Designing a minibinder against a Vibrio DUF306 protein

A methionine projects from a helix at the heart of the site we are studying, on a DUF306 domain-containing protein from Vibrio. Leucines and other methionines extend the greasy surface around it, and charged residues line the rim.

Target sequence: MGSNESATSDNSDAKMTSTAPTNIQVSESTLQHHHWVLTKIDGKPLRVDEHFSAPTLEIGEKMAANGTAGCNNFFGQSELDGNNFRIEQIGATMKMCPDNIMLTEMLYLKSLTQWNKLTLTEKEIELKNPEHTLTFTLKDWVN

Starting minibinder, 65 residues: MTPNQRAEALLRKFVEVAREKHDARARRLVFKGYMLIFLIFMTKDEEKGRRLLREARRTLEEAAA

Modelled complex:
Amino acid sequence: MGSNESATSDNSDAKMTSTAPTNIQVSESTLQHHHWVLTKIDGKPLRVDEHFSAPTLEIGEKMAANGTAGCNNFFGQSELDGNNFRIEQIGATMKMCPDNIMLTEMLYLKSLTQWNKLTLTEKEIELKNPEHTLTFTLKDWVN
Amino acid sequence: MTPNQRAEALLRKFVEVAREKHDARARRLVFKGYMLIFLIFMTKDEEKGRRLLREARRTLEEAAA
């Protein structure tokens, strides 16, 4: 009676037959030694010019983070918990920059301090928090 | 509105003032406002954040005057 091992189900291989190979496993190794360039905030492309460099993020040894927020530089300690990412203890230079740039810089830095759901694909990284979504273009191999 | 949303709204107003006023005094007050907003974004202390927000609002009024 009952040795119905309907063990049929699911070997795990079929669980996600997603043909979308786009999501890559997020880990310290997949994040380190890459250069991320911010291209959108909330789906809106950033405008770069001679006065505003696109904000960047680089993760190094022991998940130390650094980059530019557009005009000022920043550093901090990144934290990865599963697919959730944030940067703690952010310090930044505070030189005077054109005012429209300061808005973008500060929104960028604020967003990095919050827990963001991180999605990694072949060429993009997305950080999503309750207030903003940041989209980065991932540059291969080169610092 | 959350404290971060309030600070972001003040930040946008400081940018508006900076586009309209270019004298040295206004620029210094706007820069002080940016620094206050940065501190609000980085602090985890709610009481300090509320005090910084209050100071940022006063600074904005002074810059816009």
């Amino acid at each position: 009676m009952g040795s119905n091992e309907s063990a049929t189900s699911d070997n795990s291989d079929a669980k996600m037959t997603s043909t979308a190979p786009t999501n890559i496993q997020v880990s310290e190794s997949t994040l380190q030694h890459h250069h991320w360039v911010l291209t959108k905030i909330d789906g809106k492309p950033l405008r770069v010019d001679e006065h505003f460099s696109a904000p960047t993020l680089e993760i190094g040894e022991k998940m130390a983070a650094n980059g530019t927020a557009g005009c000022n530089n920043f550093f901090g300690q990144s934290e990865l918990d599963g697919n959730n990412f944030r940067i703690e203890q952010i310090g930044a230079t505070m030189k005077m920059c054109p005012d429209n740039i300061m808005l973008t810089e500060m929104l960028y830095l604020k967003s990095l301090t919050q827990w963001n759901k991180l999605t990694l694909t072949e060429k993009e990284i997305e950080l999503k928090n309750p207030e903003h979504t940041l989209t980065f273009t991932l540059k291969d191999w080169v610092n | 509105m959350t404290p971060n949303q309030r600070a972001e709204a003040l930040l946008r107003k400081f940018v508006e003032v900076a586009r309209e006023k270019h004298d040295a005094r206004a620029r210094r007050l706007v820069f002080k406002g940016y620094m206050l907003i940065f501190l609000i974004f980085m602090t985890k202390d709610e009481e300090k954040g509320r005090r910084l927000l209050r100071e940022a609002r006063r600074t904005l009024e002074e810059a816009a005057a």

In the starting model, the binder's first helix lays Leu11 against that methionine, target Met106, and its second helix adds Ile37, Phe38 and Phe41. Mutations are always in the binder, and every residue numbered above 65 belongs to the target. All structures and effects on binding here are computational judgments of a predicted interface, and none is measured.

The Lys44→Tyr mutant is predicted to perform worse than the starting design. Lys44, in a binder loop, lies near the like-charged target Arg86. Removing its charge might seem helpful, but the mutant cannot be placed reliably on the target, and the old contact does not explain why.

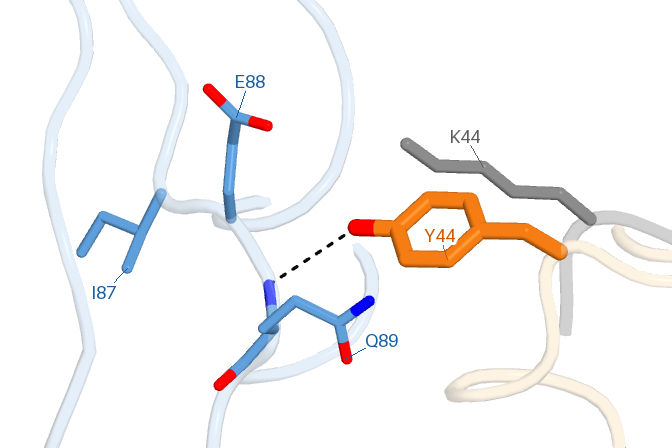
Lys44→Tyr, with the old side chain in gray, the new one in orange, and target Ile87, Glu88 and Gln89 in blue. Here and below, any dashes link polar atoms that lie close in one sampled model; the text goes by what most predictions agree on, which may be fewer bonds.

With Leu11→Gln + Phe38→Asp, the binder is modelled as holding the target less firmly. Leu11 covers target Leu103 and Met106, while Phe38 rests against Ala92, Met94, Met106 and Leu109. No dependable arrangement emerges for the mutant. Burying polar or charged groups here is probably costly, though we cannot apportion the blame.

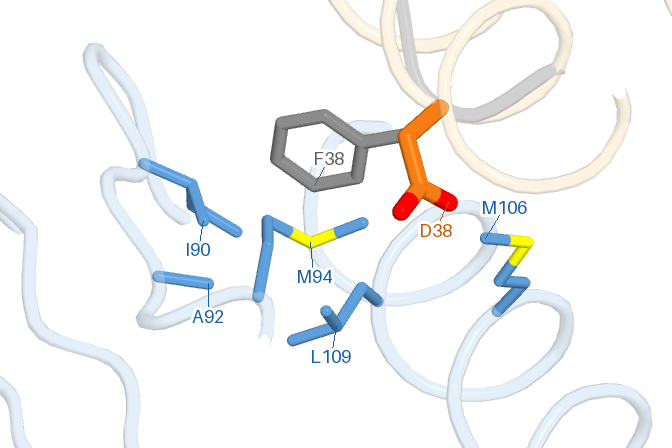
Phe38→Asp, laid onto the earlier design's pose, with target Ile90, Ala92, Met94, Met106 and Leu109.

With Ile37→His, the binder is expected to bind less tightly. Isoleucine offers a pure hydrocarbon surface to target Met106. Histidine's polar ring is presumably a poorer partner, although the model is too uncertain to show where it goes.

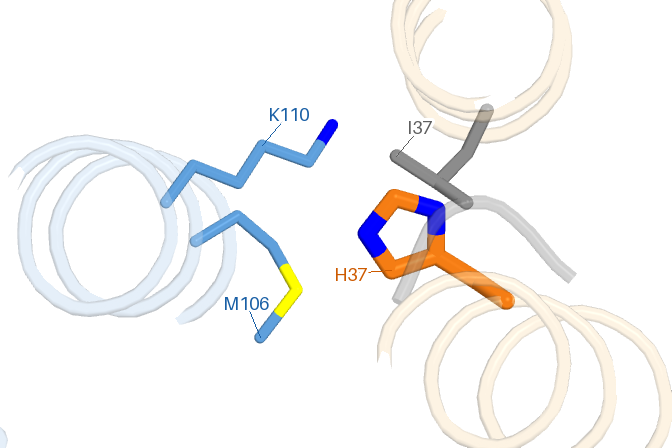
Ile37→His beside target Met106 and Lys110.

Phe41→Pro leaves a weaker predicted binder. The phenyl ring lies against target Met106 and Lys110, and the mutant has no clear binding mode. Proline removes that surface and also lacks the backbone NH that helices use for hydrogen bonding, so either defect could be responsible.

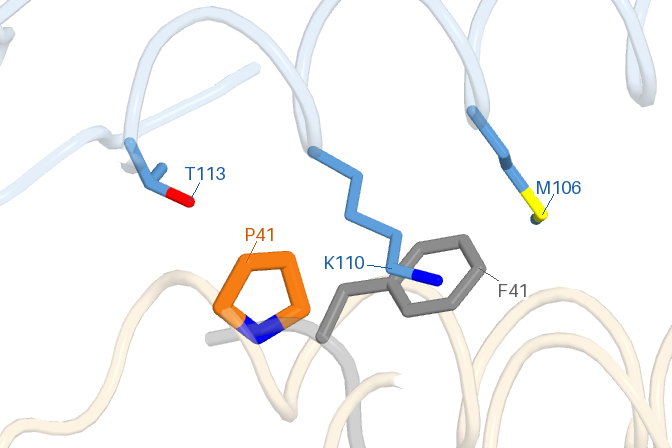
Phe41→Pro with target Met106, Lys110 and Thr113.

With Met42→Gly in place, the binder is predicted to underperform the current lead. Met42, late in the second helix, nestles among target Ile90, Leu109 and Thr113. The mutant's placement is uncertain, but glycine would leave that space empty and may loosen the helix.

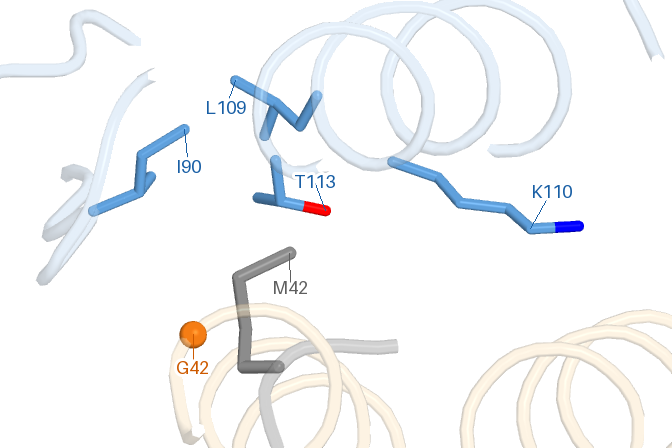
Met42→Gly among target Ile90, Leu109, Lys110 and Thr113.

The Glu8→Ile form performs worse than the current lead in the calculation. From the first helix, Glu8 touches target Leu107, forms a salt bridge with Lys110 and hydrogen-bonds to His132. Isoleucine can make neither polar interaction and yields no trustworthy complex. Those bonds seem to outweigh any repulsion between Glu8 and nearby target Glu131.

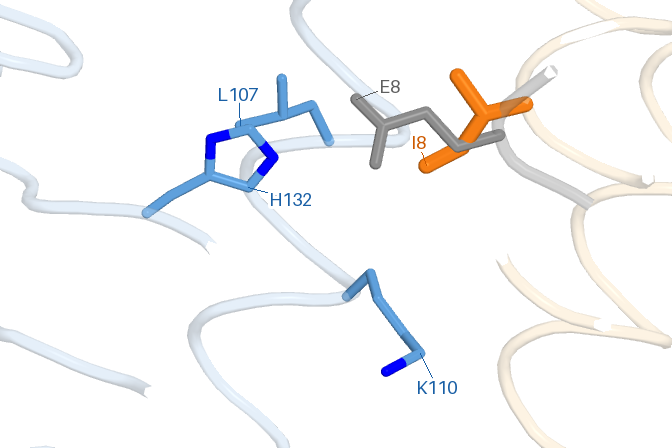
Glu8→Ile with target Leu107, Lys110 and His132.

With Asn4→Glu + Phe41→Met, the modelled hold on the target is less firm. Both original residues lean on target Lys110, and Phe41 also covers Met106. Glutamate could in principle pair with the lysine, but no reliable structure supports this, and the two effects cannot be separated. The starting design remains the current lead.

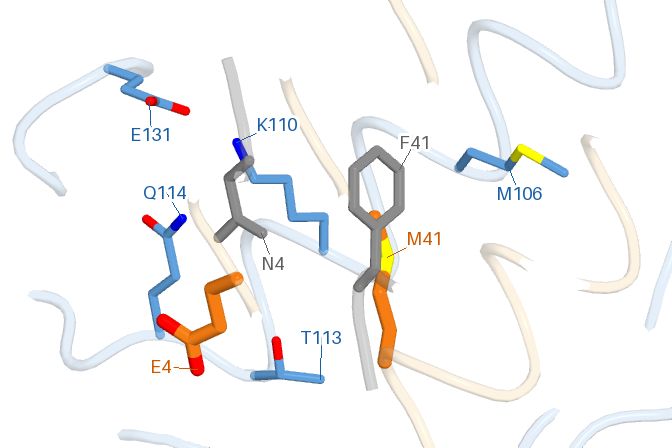
Asn4→Glu + Phe41→Met with target Met106, Lys110, Thr113, Gln114 and Glu131.

With Met35→Lys, the binder is expected to bind more tightly, and this mutant becomes the current lead. Position 35, in the second helix, only grazes target Met94 before and after, so the contacts do not explain the gain. Lysine may simply suit a position at the edge of the interface.

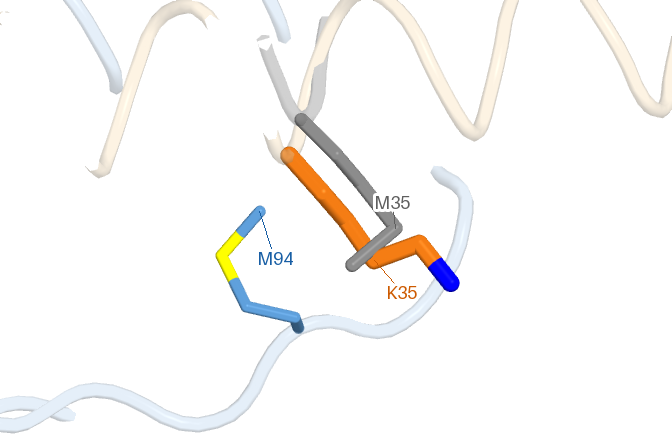
Met35→Lys next to target Met94.

Asn4→Ser + Lys44→Arg makes a far stronger predicted binder, and both mutations are carried forward. Ser4 hydrogen-bonds to target Lys110, which asparagine merely rested against. Lys44 by now forms a salt bridge with target Glu88. Arginine keeps it, still near Arg86, and adds hydrogen bonds to the backbone and side chain of Thr113. Elsewhere, binder Arg19 gains a salt bridge with target Asp99. Arginine's broad guanidinium group plausibly helps by serving several partners at once, but the credit belongs to the pair.

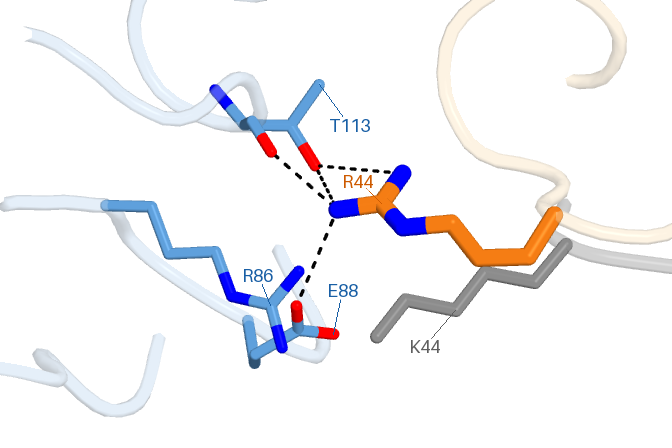
Lys44→Arg with target Arg86, Glu88 and Thr113.

With Phe41→Leu in place, the binder is computed to fall short of the current lead. Leucine still reaches target Met106 and Lys110, and binder Val15 gains contact with Leu103. However, Ile37 leaves Met106, and Glu8 loses Leu107 and its hydrogen bond to His132. The aromatic ring may help seat both helices.

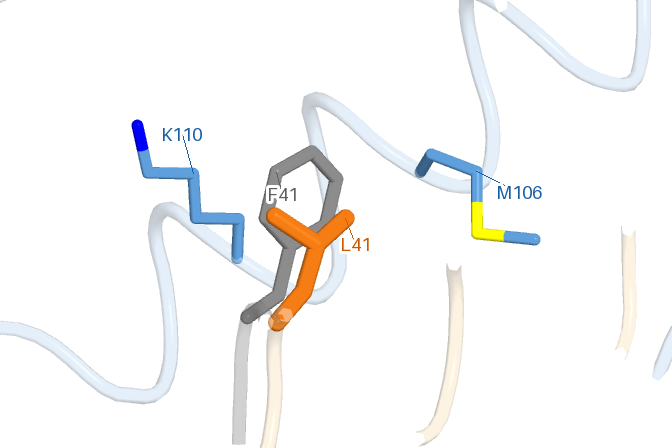
Phe41→Leu against target Met106 and Lys110.

The Ala18→Gly + Glu62→Arg form is predicted to perform better than the current lead and replaces it. Position 18, in the first helix, only brushes target Asp99 either way, and position 62, in the third, makes no lasting target contact. Asp99 changes binder partners, giving up its salt bridge with Arg19 and gaining a hydrogen bond from Tyr34. The benefit looks indirect and cannot be assigned to either mutation.

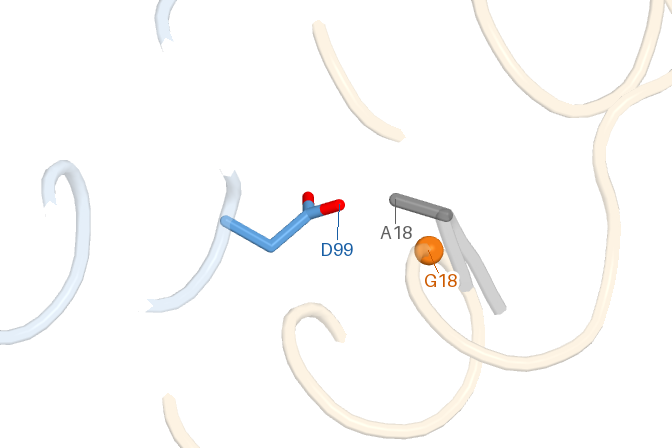
Ala18→Gly near target Asp99.

With Phe31→Tyr, the binder is modelled as holding the target about as firmly, so the current lead stays. Phe31, in the second helix, lies across target loop residues Met94, Lys95 and Met96. Tyrosine keeps both methionines and hydrogen-bonds to the Met94 backbone, but loses Lys95, while binder Lys35 slips off Met94. Gains and losses seem to cancel.

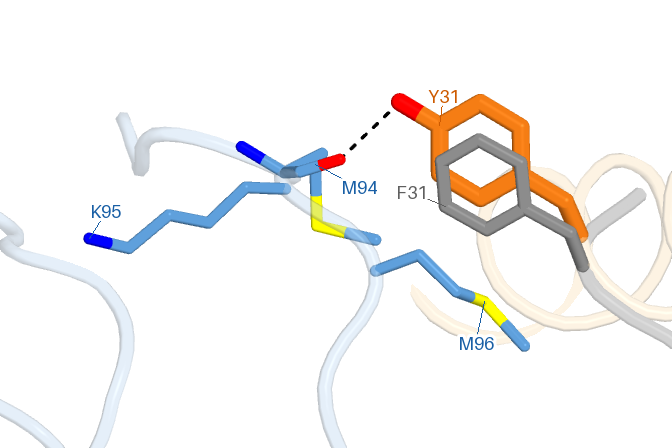
Phe31→Tyr with target Met94, Lys95 and Met96.

With Arg12→Tyr, the binder is expected to bind more tightly, and the mutation is kept. Arginine, in the first helix, only skims target Leu103 and Leu107, whereas tyrosine settles onto Leu103. A flat ring probably covers that leucine better than a flexible, charged chain does.

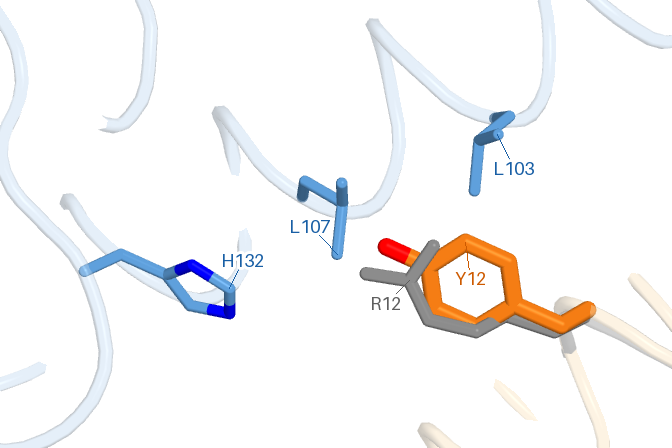
Arg12→Tyr with target Leu103, Leu107 and His132.

Arg19→Leu + Tyr34→Asn leaves a far weaker predicted binder. Arg19 has only glancing contact with target Asp99 and Asn100, but Tyr34 presses against Met96 and Met102 and hydrogen-bonds to Asp99. Losing the tyrosine is thus the likelier cause, although it is not tested alone and the mutant gives no convincing complex.

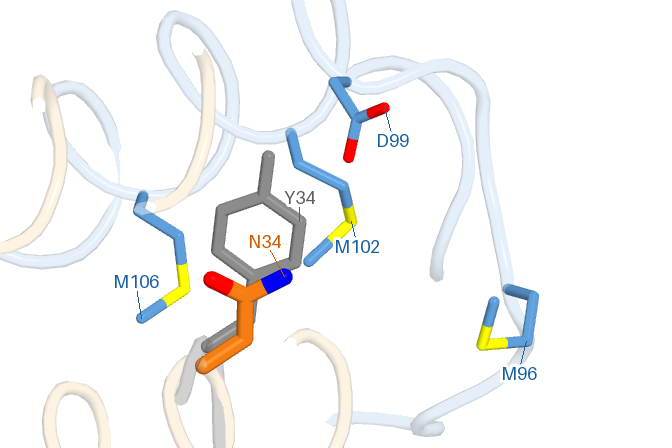
Tyr34→Asn with target Met96, Asp99, Met102 and Met106.

With Tyr34→Asn + Phe41→Tyr in place, the binder is predicted to underperform the current lead by a wide margin. Tyr41 retains target Met106 and Lys110, but Asn34 loses Met96 and Asp99 and scarcely reaches Met102 and Met106. Binder Arg19 regains its salt bridge with Asp99, while Gln5 loses a hydrogen bond to target Glu131, and Glu8 loses Leu107 and its bond to His132. The short asparagine is again suspect, though the hydroxyl added at position 41 may contribute.

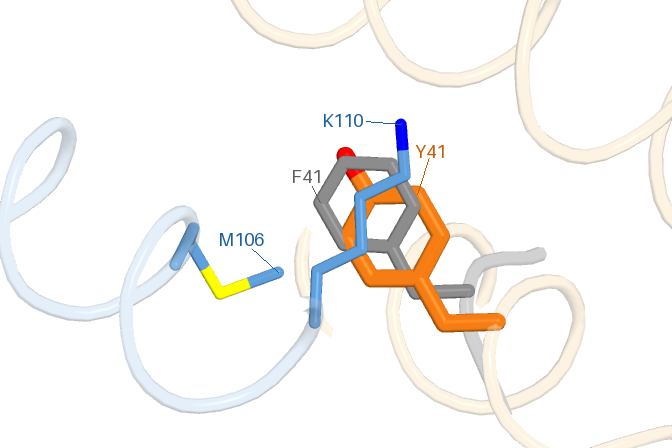
Phe41→Tyr beside target Met106 and Lys110.

The Tyr12→Phe + Phe31→Ile form performs far worse than the current lead in the prediction. Phe12 still covers target Leu103, but Ile31 keeps only Met96, losing Met94 and Lys95. Gln5 and Glu8 suffer the same losses as in the preceding mutant, and new contacts from binder Arg19 to Asp99 and Arg27 to Met96 do not compensate. This points to the missing ring at position 31 without proving it responsible.

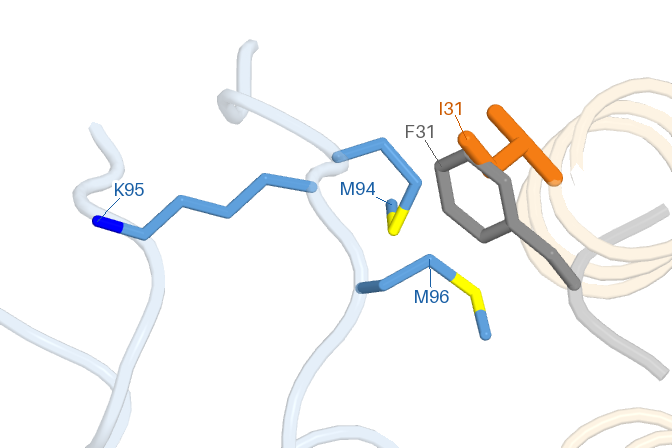
Phe31→Ile with target Met94, Lys95 and Met96.

With Phe31→Gln + Phe41→Met, the computed hold on the target is far less firm. One ring spans the target loop from Met94 to Met96, and the other covers Met106 and Lys110. With flexible chains replacing both, the model finds no reliable placement, plausibly because it needs those broad, rigid surfaces.

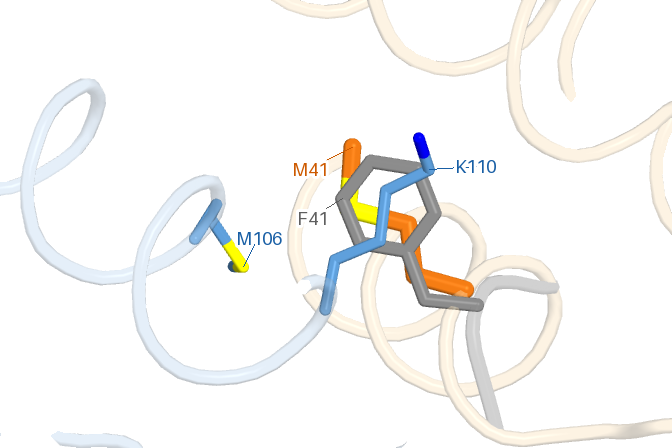
Phe41→Met beside target Met106 and Lys110.

The best design overall carries Asn4→Ser + Arg12→Tyr + Ala18→Gly + Met35→Lys + Lys44→Arg + Glu62→Arg. It is predicted to bind far better than the starting design, and its interface is modelled with confidence.

Final sequence: MTPSQRAEALLYKFVEVGREKHDARARRLVFKGYKLIFLIFMTRDEEKGRRLLREARRTLERAAA

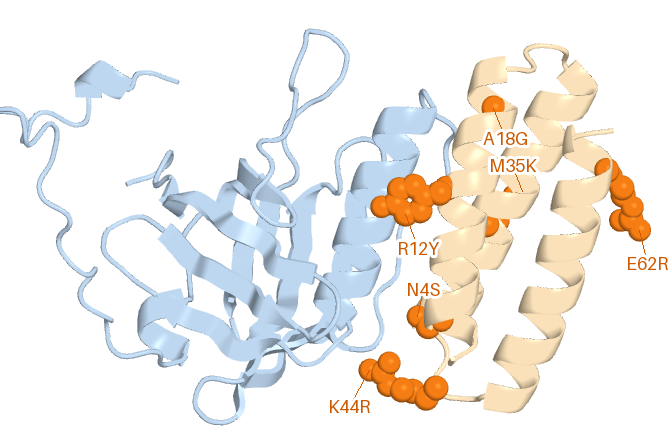
The whole final complex, with the target in pale blue, the binder in pale orange and the side chains that differ from the start as orange spheres.

For this target, the predictions favor a hydrophobic center: binder Leu11, Ile37, Phe38 and Phe41 around target Met106, with Met42 reaching Ile90 and Leu109. Around it they favor aromatic rings, namely phenylalanine or tyrosine at 31 on the target's methionine-rich loop, Tyr34 against Met96 and Met102 while bonding to Asp99, and Tyr12 on Leu103. At the rim they favor polar partners, with Glu8 facing target Lys110 and His132, and Arg44 facing Glu88 and Thr113. Lys35 is favored for unclear reasons, and Ser4, Arg44, Gly18 and Arg62 are supported only as members of pairs.

The predictions disfavor polar or charged side chains in the center, proline at 41, glycine at 42, and uncharged replacements such as isoleucine at 8 or tyrosine at 44. Every mutant that gives up a ring at 31, 34, 38 or 41 fares worse, although only position 41 is tested that way alone. There, even leucine falls short, which suggests that a side chain's shape matters as well as its hydrophobicity.